Fitting a nanobody to a NIPSNAP family protein

The surface this nanobody covers is a patchwork of helix, strand and loop, where arginines and glutamines mix with small hydrophobic side chains. It belongs to a NIPSNAP family containing protein from Pseudomonadota. All structures and outcomes here are computed predictions of the interface, and no experiment backs them.

Target sequence: MILEERRYTLVPGGISQYIAQYGALGRESQERHLGKMVGCFQSEVGELNQLIFLWRYESMADRETRRAALMADARFAEFRKSVRALLVQQKNCILNAVVFPEATP

Starting nanobody: EVQLVESGGGLVQPGRSLTLSCAASGFDFDDYLMGWYRQAPGKQRELVAAINNVGAYYADSVKGRFTISRDNAKNSIYLQMNSLRPEDTALYYCARGDWLDDQYSPVWGQGTQVTVSS

Co-folded model of the target and the binder:
């Protein structure tokens, strides 16, 4: 099981526009292919104008399959066109889960 | 074919000003975020400023000194660089914002050199 953090830097005022377009055009198609979103967050303090999406996959192979289907989806392509002018930068990070040792009696 | 042609670079003394220009062609200019990136020797390319039809974004290192502007009638963007410092020395690239697959991947121009030295 892996987690992907997708961090977008947007023009000032762009987060509200991105969220509106995502809800209208992008969310349904993205969740249909990727499954339920783990979460979406925007910056409050620190580096401003950041929008962060979190996605979970079973493996890198699972992610590759699901994202290929997503990128072929015409409705998601429409969403991408509607927001591409807002996107300044994108940084992605793939994370593995940390399993803590159980305490033994 | 997308083309981005930068101009206006040169050698200037610290504290002086310079204006960069970028002429764009081959795409619907109004539909894209445009920007300036720079790359100093031995460093990675970094975002300097970006602009769409609504507003502009600036890296913290240039806020208050640099101003990006956009002229849709001329398919051009500009970077006014004031109070230049030696650390602003870099090859400056015009960029069209684009979102590809798993990462943001701008289309780049050839670059124009800015050198700030006494």
């Amino acid at each position: 099981m892996i987690l992907e953090e997708r961090r977008y830097t947007l023009v000032p005022g762009g987060i509200s526009q991105y969220i509106a377009q995502y809800g209208a055009l992008g969310r349904e198609s993205q969740e249909r292919h990727l499954g339920k979103m783990v979460g979406c967050f925007q910056s409050e303090v620190g580096e401003l104008n950041q929008l962060i999406f979190l996605w979970r996959y079973e493996s890198m192979a699972d992610r590759e399959t699901r994202r290929a289907a997503l990128m072929a989806d015409a409705r998601f392509a429409e969403f991408r066109k509607s927001v591409r002018a807002l996107l300044v930068q994108q940084k992605n990070c793939i994370l593995n889960a940390v399993v803590f040792p159980e305490a033994t009696p | 074919e997308v083309q981005l042609v930068e101009s206006g670079g040169g050698l200037v003394q610290p504290g002086r000003s310079l204006t960069l220009s970028c002429a764009a062609s081959g795409f619907d200019f109004d539909d894209y975020l445009m920007g300036w990136y720079r790359q100093a020797p031995g460093k990675q390319r970094e975002l300097v400023a970006a602009i769409n039809n609504v507003g502009a974004y600036y890296a913290d290192s240039v806020k208050g000194r640099f101003t990006i502007s956009r002229d849709n009638a001329k398919n051009s963007i500009y970077l006014q660089m004031n109070s230049l410092r030696p650390e602003d020395t870099a090859l400056y690239y015009c960029a069209r914002g684009d979102w590809l697959d798993d990462q943001y991947s701008p289309v780049w121009g050839q670059g124009t050199q800015v050198t700030v030295s006494s």

Numbering is sequential along each chain, with no antibody scheme applied. Each step mutates the incumbent, the best design so far, in the binder's recognition loops (CDR1, CDR2 and CDR3).

1. Q: What does Y32L, in CDR1, do? A: It is expected to reduce affinity greatly, so the starting design stays. Binder Y32 rests against target R84 and hydrogen-bonds to it, while the leucine variant has no reliable predicted placement. Leucine lacks both the hydroxyl and the flat ring, which probably suit the arginine.

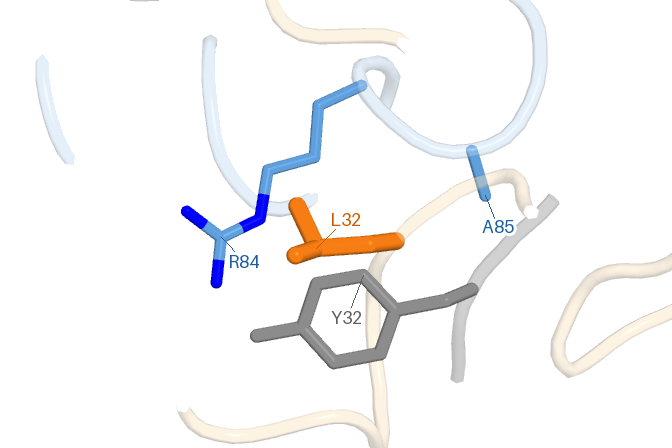
Y32L near target R84 and A85, with the old side chain gray, the new one orange and target residues blue. In every panel, a dashed line is a polar contact in that particular model; only those that persist from model to model count as bonds in the text.

2. Q: How does G55N, in CDR2, fare? A: It scores above the starting design and becomes the incumbent. Glycine only grazes target V11, whereas asparagine lies against both V11 and P12. Binder N52 also gains packing on target A85, and binder W99 on target Q90. Having a side chain here plausibly covers the hydrophobic loop better.

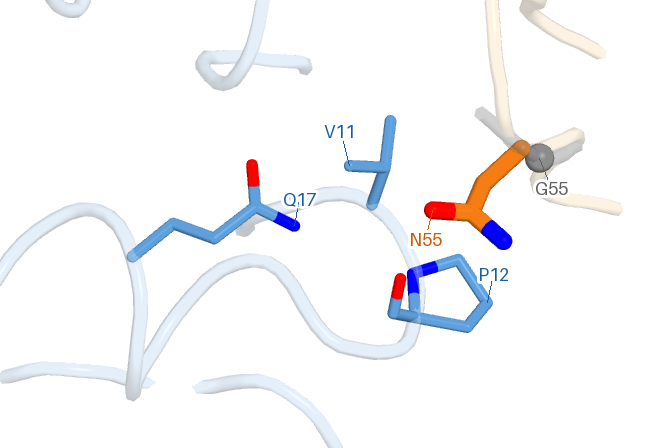
G55N beside target V11, P12 and Q17.

3. Q: What follows from D31A, N52S and L100H, one in each CDR? A: The predicted effect is strongly negative, and none is kept. Binder position 31 remains peripheral, and H100 gains a hydrogen bond to target R80 as binder W99 loses its own. The shorter S52 touches target V11 but gives up asparagine's packing and backbone hydrogen bond at target A85. That loss may matter, but the mutations cannot be judged separately.

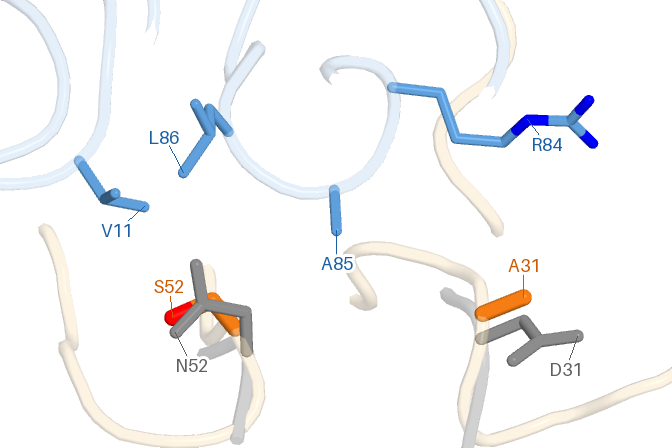
N52S and D31A with target V11, R84, A85 and L86.

4. Q: What about D31E, in CDR1? A: Predicted affinity is about unchanged, and the incumbent stays. Aspartate hardly reaches target R84 and A85, while the longer glutamate forms a salt bridge with R84. Pairing the charges may only repay the cost of taking them out of water.

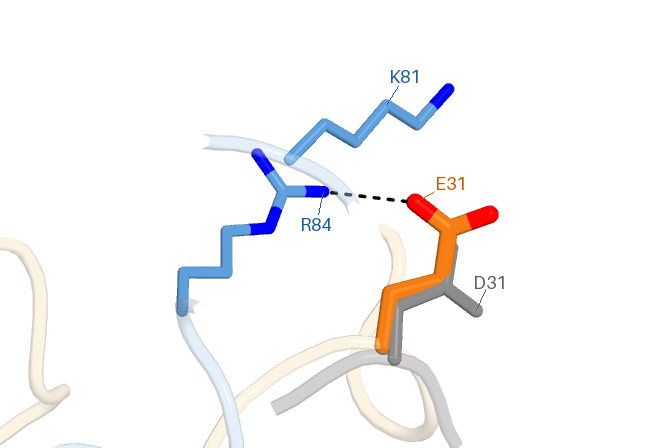
D31E near target K81 and R84.

5. Q: How does N55T, in CDR2, compare? A: It scores about level with the incumbent and is not adopted. Threonine holds on to target V11 but leaves P12, and the extra packing that binder N52 and W99 gain in step 2 disappears. This suggests that covering V11 is the more useful part of that earlier change.

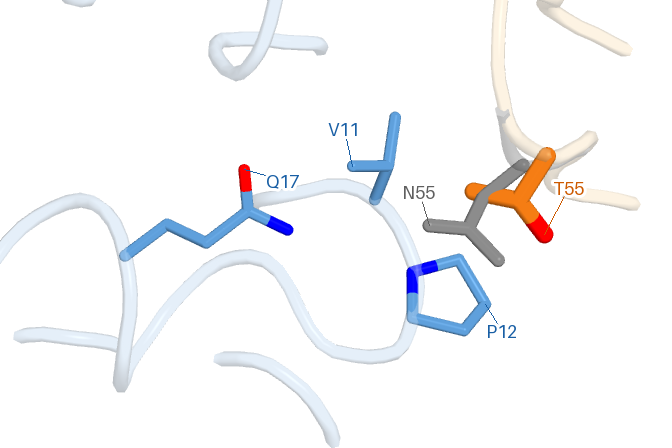
N55T beside target V11, P12 and Q17.

6. Q: What is the effect of Y57N, also in CDR2? A: The variant scores far below the incumbent and is dropped. The tyrosine spreads across target T9, P12 and V88, and with asparagine no dependable complex emerges. A small polar amide probably cannot replace a ring that spans these residues.

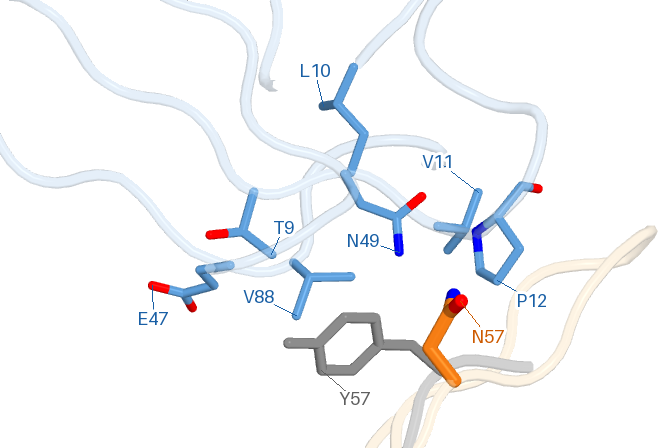
Y57N laid onto the earlier design's pose, near target T9, P12 and V88.

7. Q: What if D31E joins D101G and Y104W in CDR3? A: The combination is expected to enhance affinity, and all three mutations enter the incumbent. Binder W104 keeps tyrosine's packing on target L87, Q89 and Q90 and its hydrogen bond to the V88 backbone, while trading V88 packing for R84. Binder E31 and D98 both gain salt bridges to that arginine. G101 gives up aspartate's contacts with target R6, R67 and M71, and bonds to R80 through its backbone in place of binder W99. Binder D102 picks up target M71 and no longer sits near the like-charged target E4. D31E is neutral alone, so the CDR3 pair seems the likelier source of the gain.

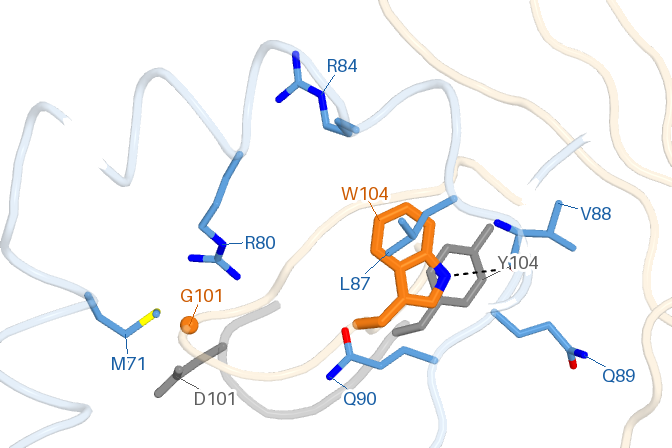
Y104W and D101G among target M71, R80, R84 and L87 through Q90.

8. Q: What does W104L do in CDR3? A: Its predicted effect is sharply negative, so tryptophan stays. The indole covers target R84, L87, Q89 and Q90 and donates a hydrogen bond to the V88 backbone, whereas the leucine variant cannot be placed with confidence. Hydrophobicity alone appears insufficient here.

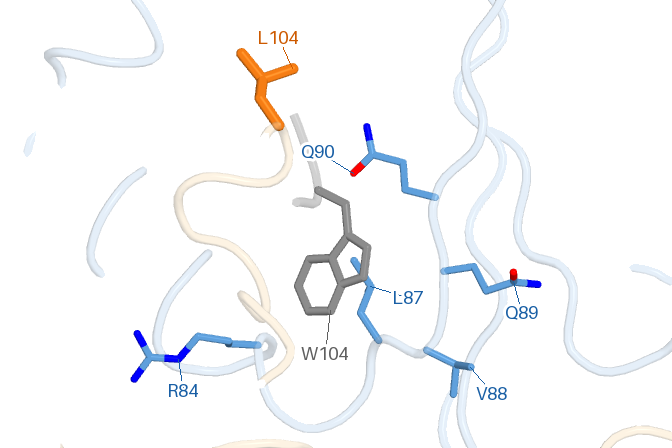
W104L laid onto the earlier design's pose, with target R84 and L87 through Q90.

9. Q: And W104F? A: It scores below the incumbent and is set aside. Phenylalanine lies along target L87 through Q90 and makes a backbone hydrogen bond to Q90, but loses the R84 contact and the bond to V88. Binder D98 also loses its bridge to R84. The milder penalty than leucine's suggests that a ring does much of the work, with tryptophan's breadth and NH group adding more.

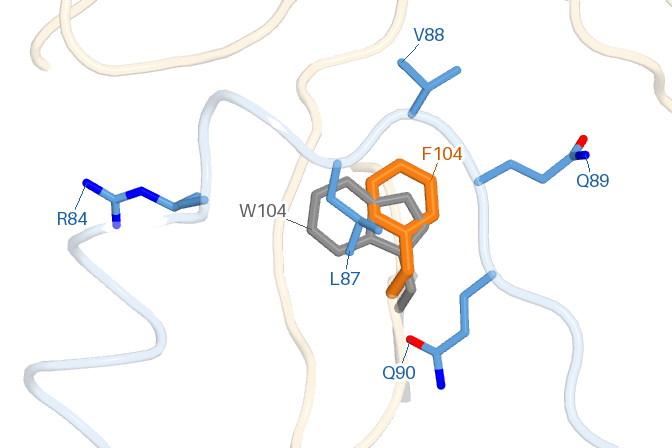
W104F against target R84 and L87 through Q90.

10. Q: How do N55S in CDR2 and G101R and D102Y in CDR3 fare? A: Together they are expected to reduce affinity heavily and are rejected. No convincing bound arrangement is found. In the incumbent, D102 forms salt bridges with target R6, R63 and R67. Removing that acid while adding an arginine next door probably sets positive charge against positive charge, though no single mutation is isolated.

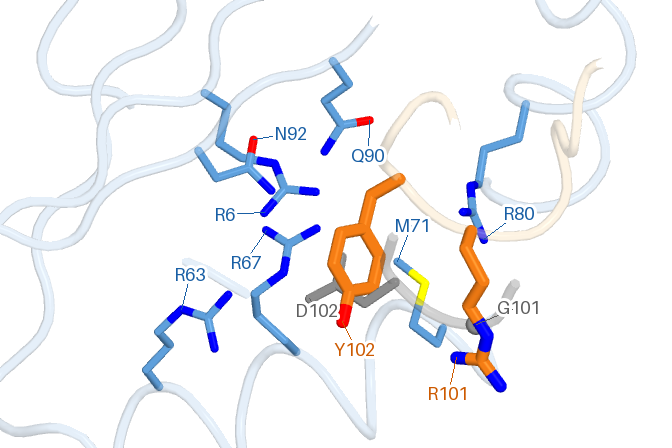
D102Y and G101R laid onto the earlier design's pose, near target R6, R63, R67 and R80.

11. Q: What comes of Y32S in CDR1 with D98Y and D102G in CDR3? A: The set scores far below the incumbent, which stands. Its position on the target is uncertain. Target R84 loses two partners, binder Y32 and D98, and the three-arginine cluster loses binder D102. Any of these losses could contribute.

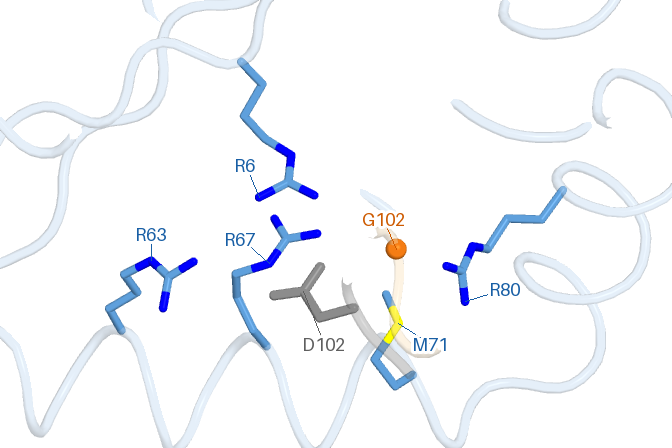
D102G laid onto the earlier design's pose, near target R6, R63 and R67.

12. Q: What about N55S, G101A and D102I? A: The predicted effect is strongly negative, and all are discarded. Again there is no trustworthy complex to inspect. Unlike step 10, this set adds no positive charge, so losing the D102 salt bridges is a plausible shared cause. Both sets also alter binder N55 and G101, however, which leaves the blame unsettled.

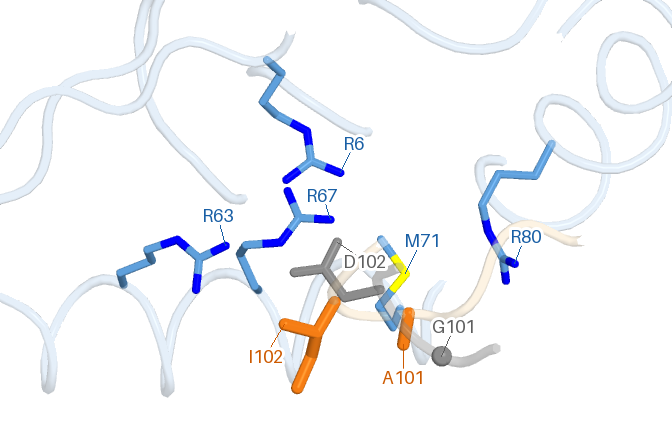
D102I and G101A with target R6, R63, R67, M71 and R80.

13. Q: How does W104R, in CDR3, perform? A: It is expected to reduce affinity greatly and is not kept. Tryptophan's broad contact shrinks to a brush with target Q90. The links from binder D98 to target R84 and from binder G101 to target R80 vanish too. A flexible cation likely fits poorly on this shelf beside R84.

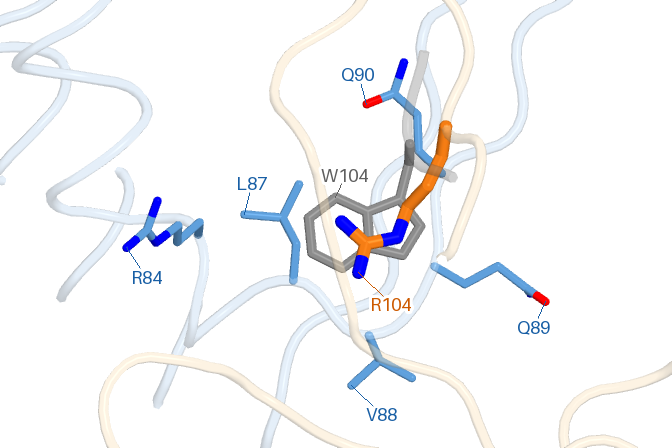
W104R near target R84 and L87 through Q90.

14. Q: What happens with G97L, early in CDR3? A: It scores far below the incumbent, so glycine remains. G97 only skims target R84, and the variant has no well-defined placement, so contacts do not explain the result. Leucine may crowd its neighbours or disturb a loop shape that needs glycine.

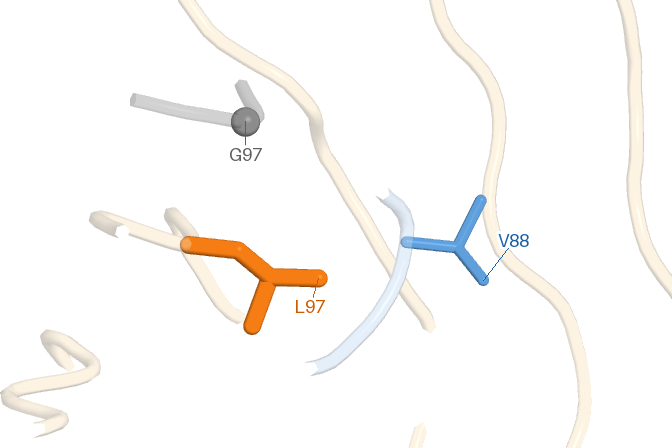
G97L near target V88.

15. Q: What do N55Y in CDR2 and Q103E and W104F in CDR3 do together? A: Their predicted effect is negative, and the incumbent holds. Y55 covers target V11 and P12 as asparagine does. Where Q103 scarcely meets target N92, E103 forms salt bridges with R6 and R67 and hydrogen bonds with Q90 and N92. Yet F104 again loses target R84 and the bond to V88. The new polar contacts apparently fail to offset the cost seen in step 9.

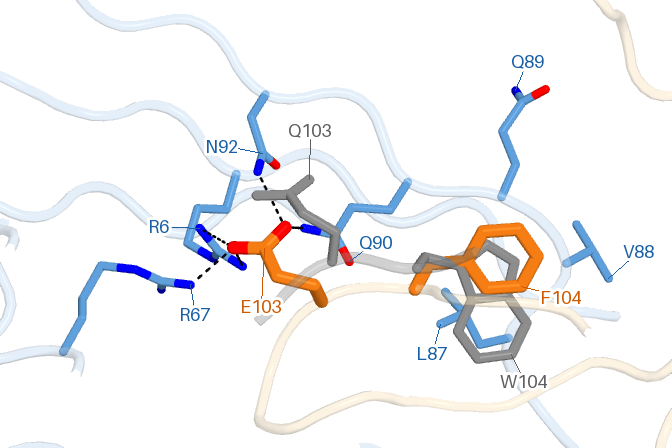
W104F and Q103E with target R6, R67, L87 through Q90 and N92.

16. Q: What if N55W and D102V accompany W104F? A: This variant scores far below the incumbent and is dropped. Its binding mode is unresolved. The fall exceeds that of W104F alone, which points to the lost acid at the target's arginine cluster, the added bulk beside target V11 and P12, or both.

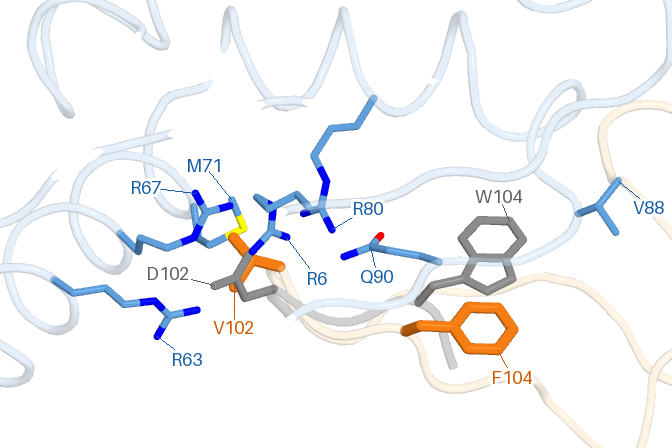
D102V and W104F laid onto the earlier design's pose, near target R6, R63, R67, V88 and Q90.

17. Q: How do E31Y and L33V in CDR1 fare with W99L in CDR3? A: They are expected to reduce affinity sharply, and none is carried forward. Target R84 loses its salt bridges from binder E31 and D98. V33 keeps target A85 and adds V88. L99 keeps target L87, adds Q90 and bonds to R80 through its backbone, but lacks tryptophan's packing on R80. Poorer engagement of the two arginines is a possible cause, though the mutations are not separated.

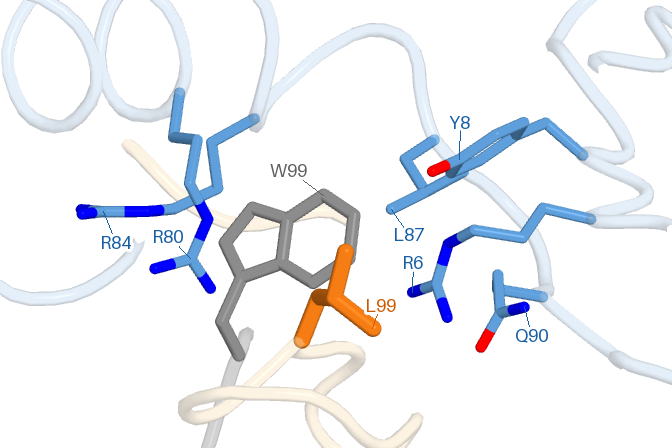
W99L among target R6, Y8, R80, R84, L87 and Q90.

The best design overall is the incumbent from step 7, carrying D31E, G55N, D101G and Y104W. It scores far above the start, and its predicted interface is moderately confident.

Final nanobody: EVQLVESGGGLVQPGRSLTLSCAASGFDFDEYLMGWYRQAPGKQRELVAAINNVNAYYADSVKGRFTISRDNAKNSIYLQMNSLRPEDTALYYCARGDWLGDQWSPVWGQGTQVTVSS

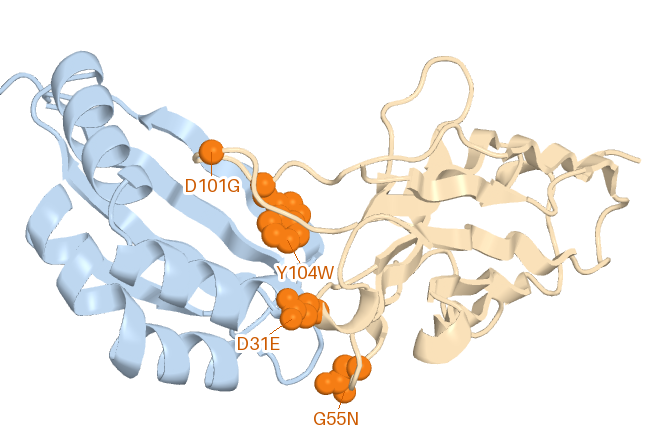
The whole final complex, with the target pale blue, the binder pale orange and side chains that differ from the start as orange spheres.

Against this target, the predictions favor broad aromatic side chains supported by acids. At binder position 104, tryptophan best covers target R84 and the stretch from L87 to Q90, with phenylalanine behind it and leucine and arginine far behind. Tyrosine is favored at binder 32, against target R84, and at binder 57, across target T9, P12 and V88. A modest side chain at binder 55, asparagine or threonine, suits target V11.

Less certainly, since they change only in combinations, the predictions favor keeping binder D102 facing target R6, R63 and R67, binder D98 by target R84, binder W99 on target R80 and L87, and binder N52 at the target A85 backbone. They argue against replacing the interface rings with smaller side chains, putting bulk at binder G97, or bringing positive charge toward the arginines. An added salt bridge does not by itself ensure higher predicted affinity.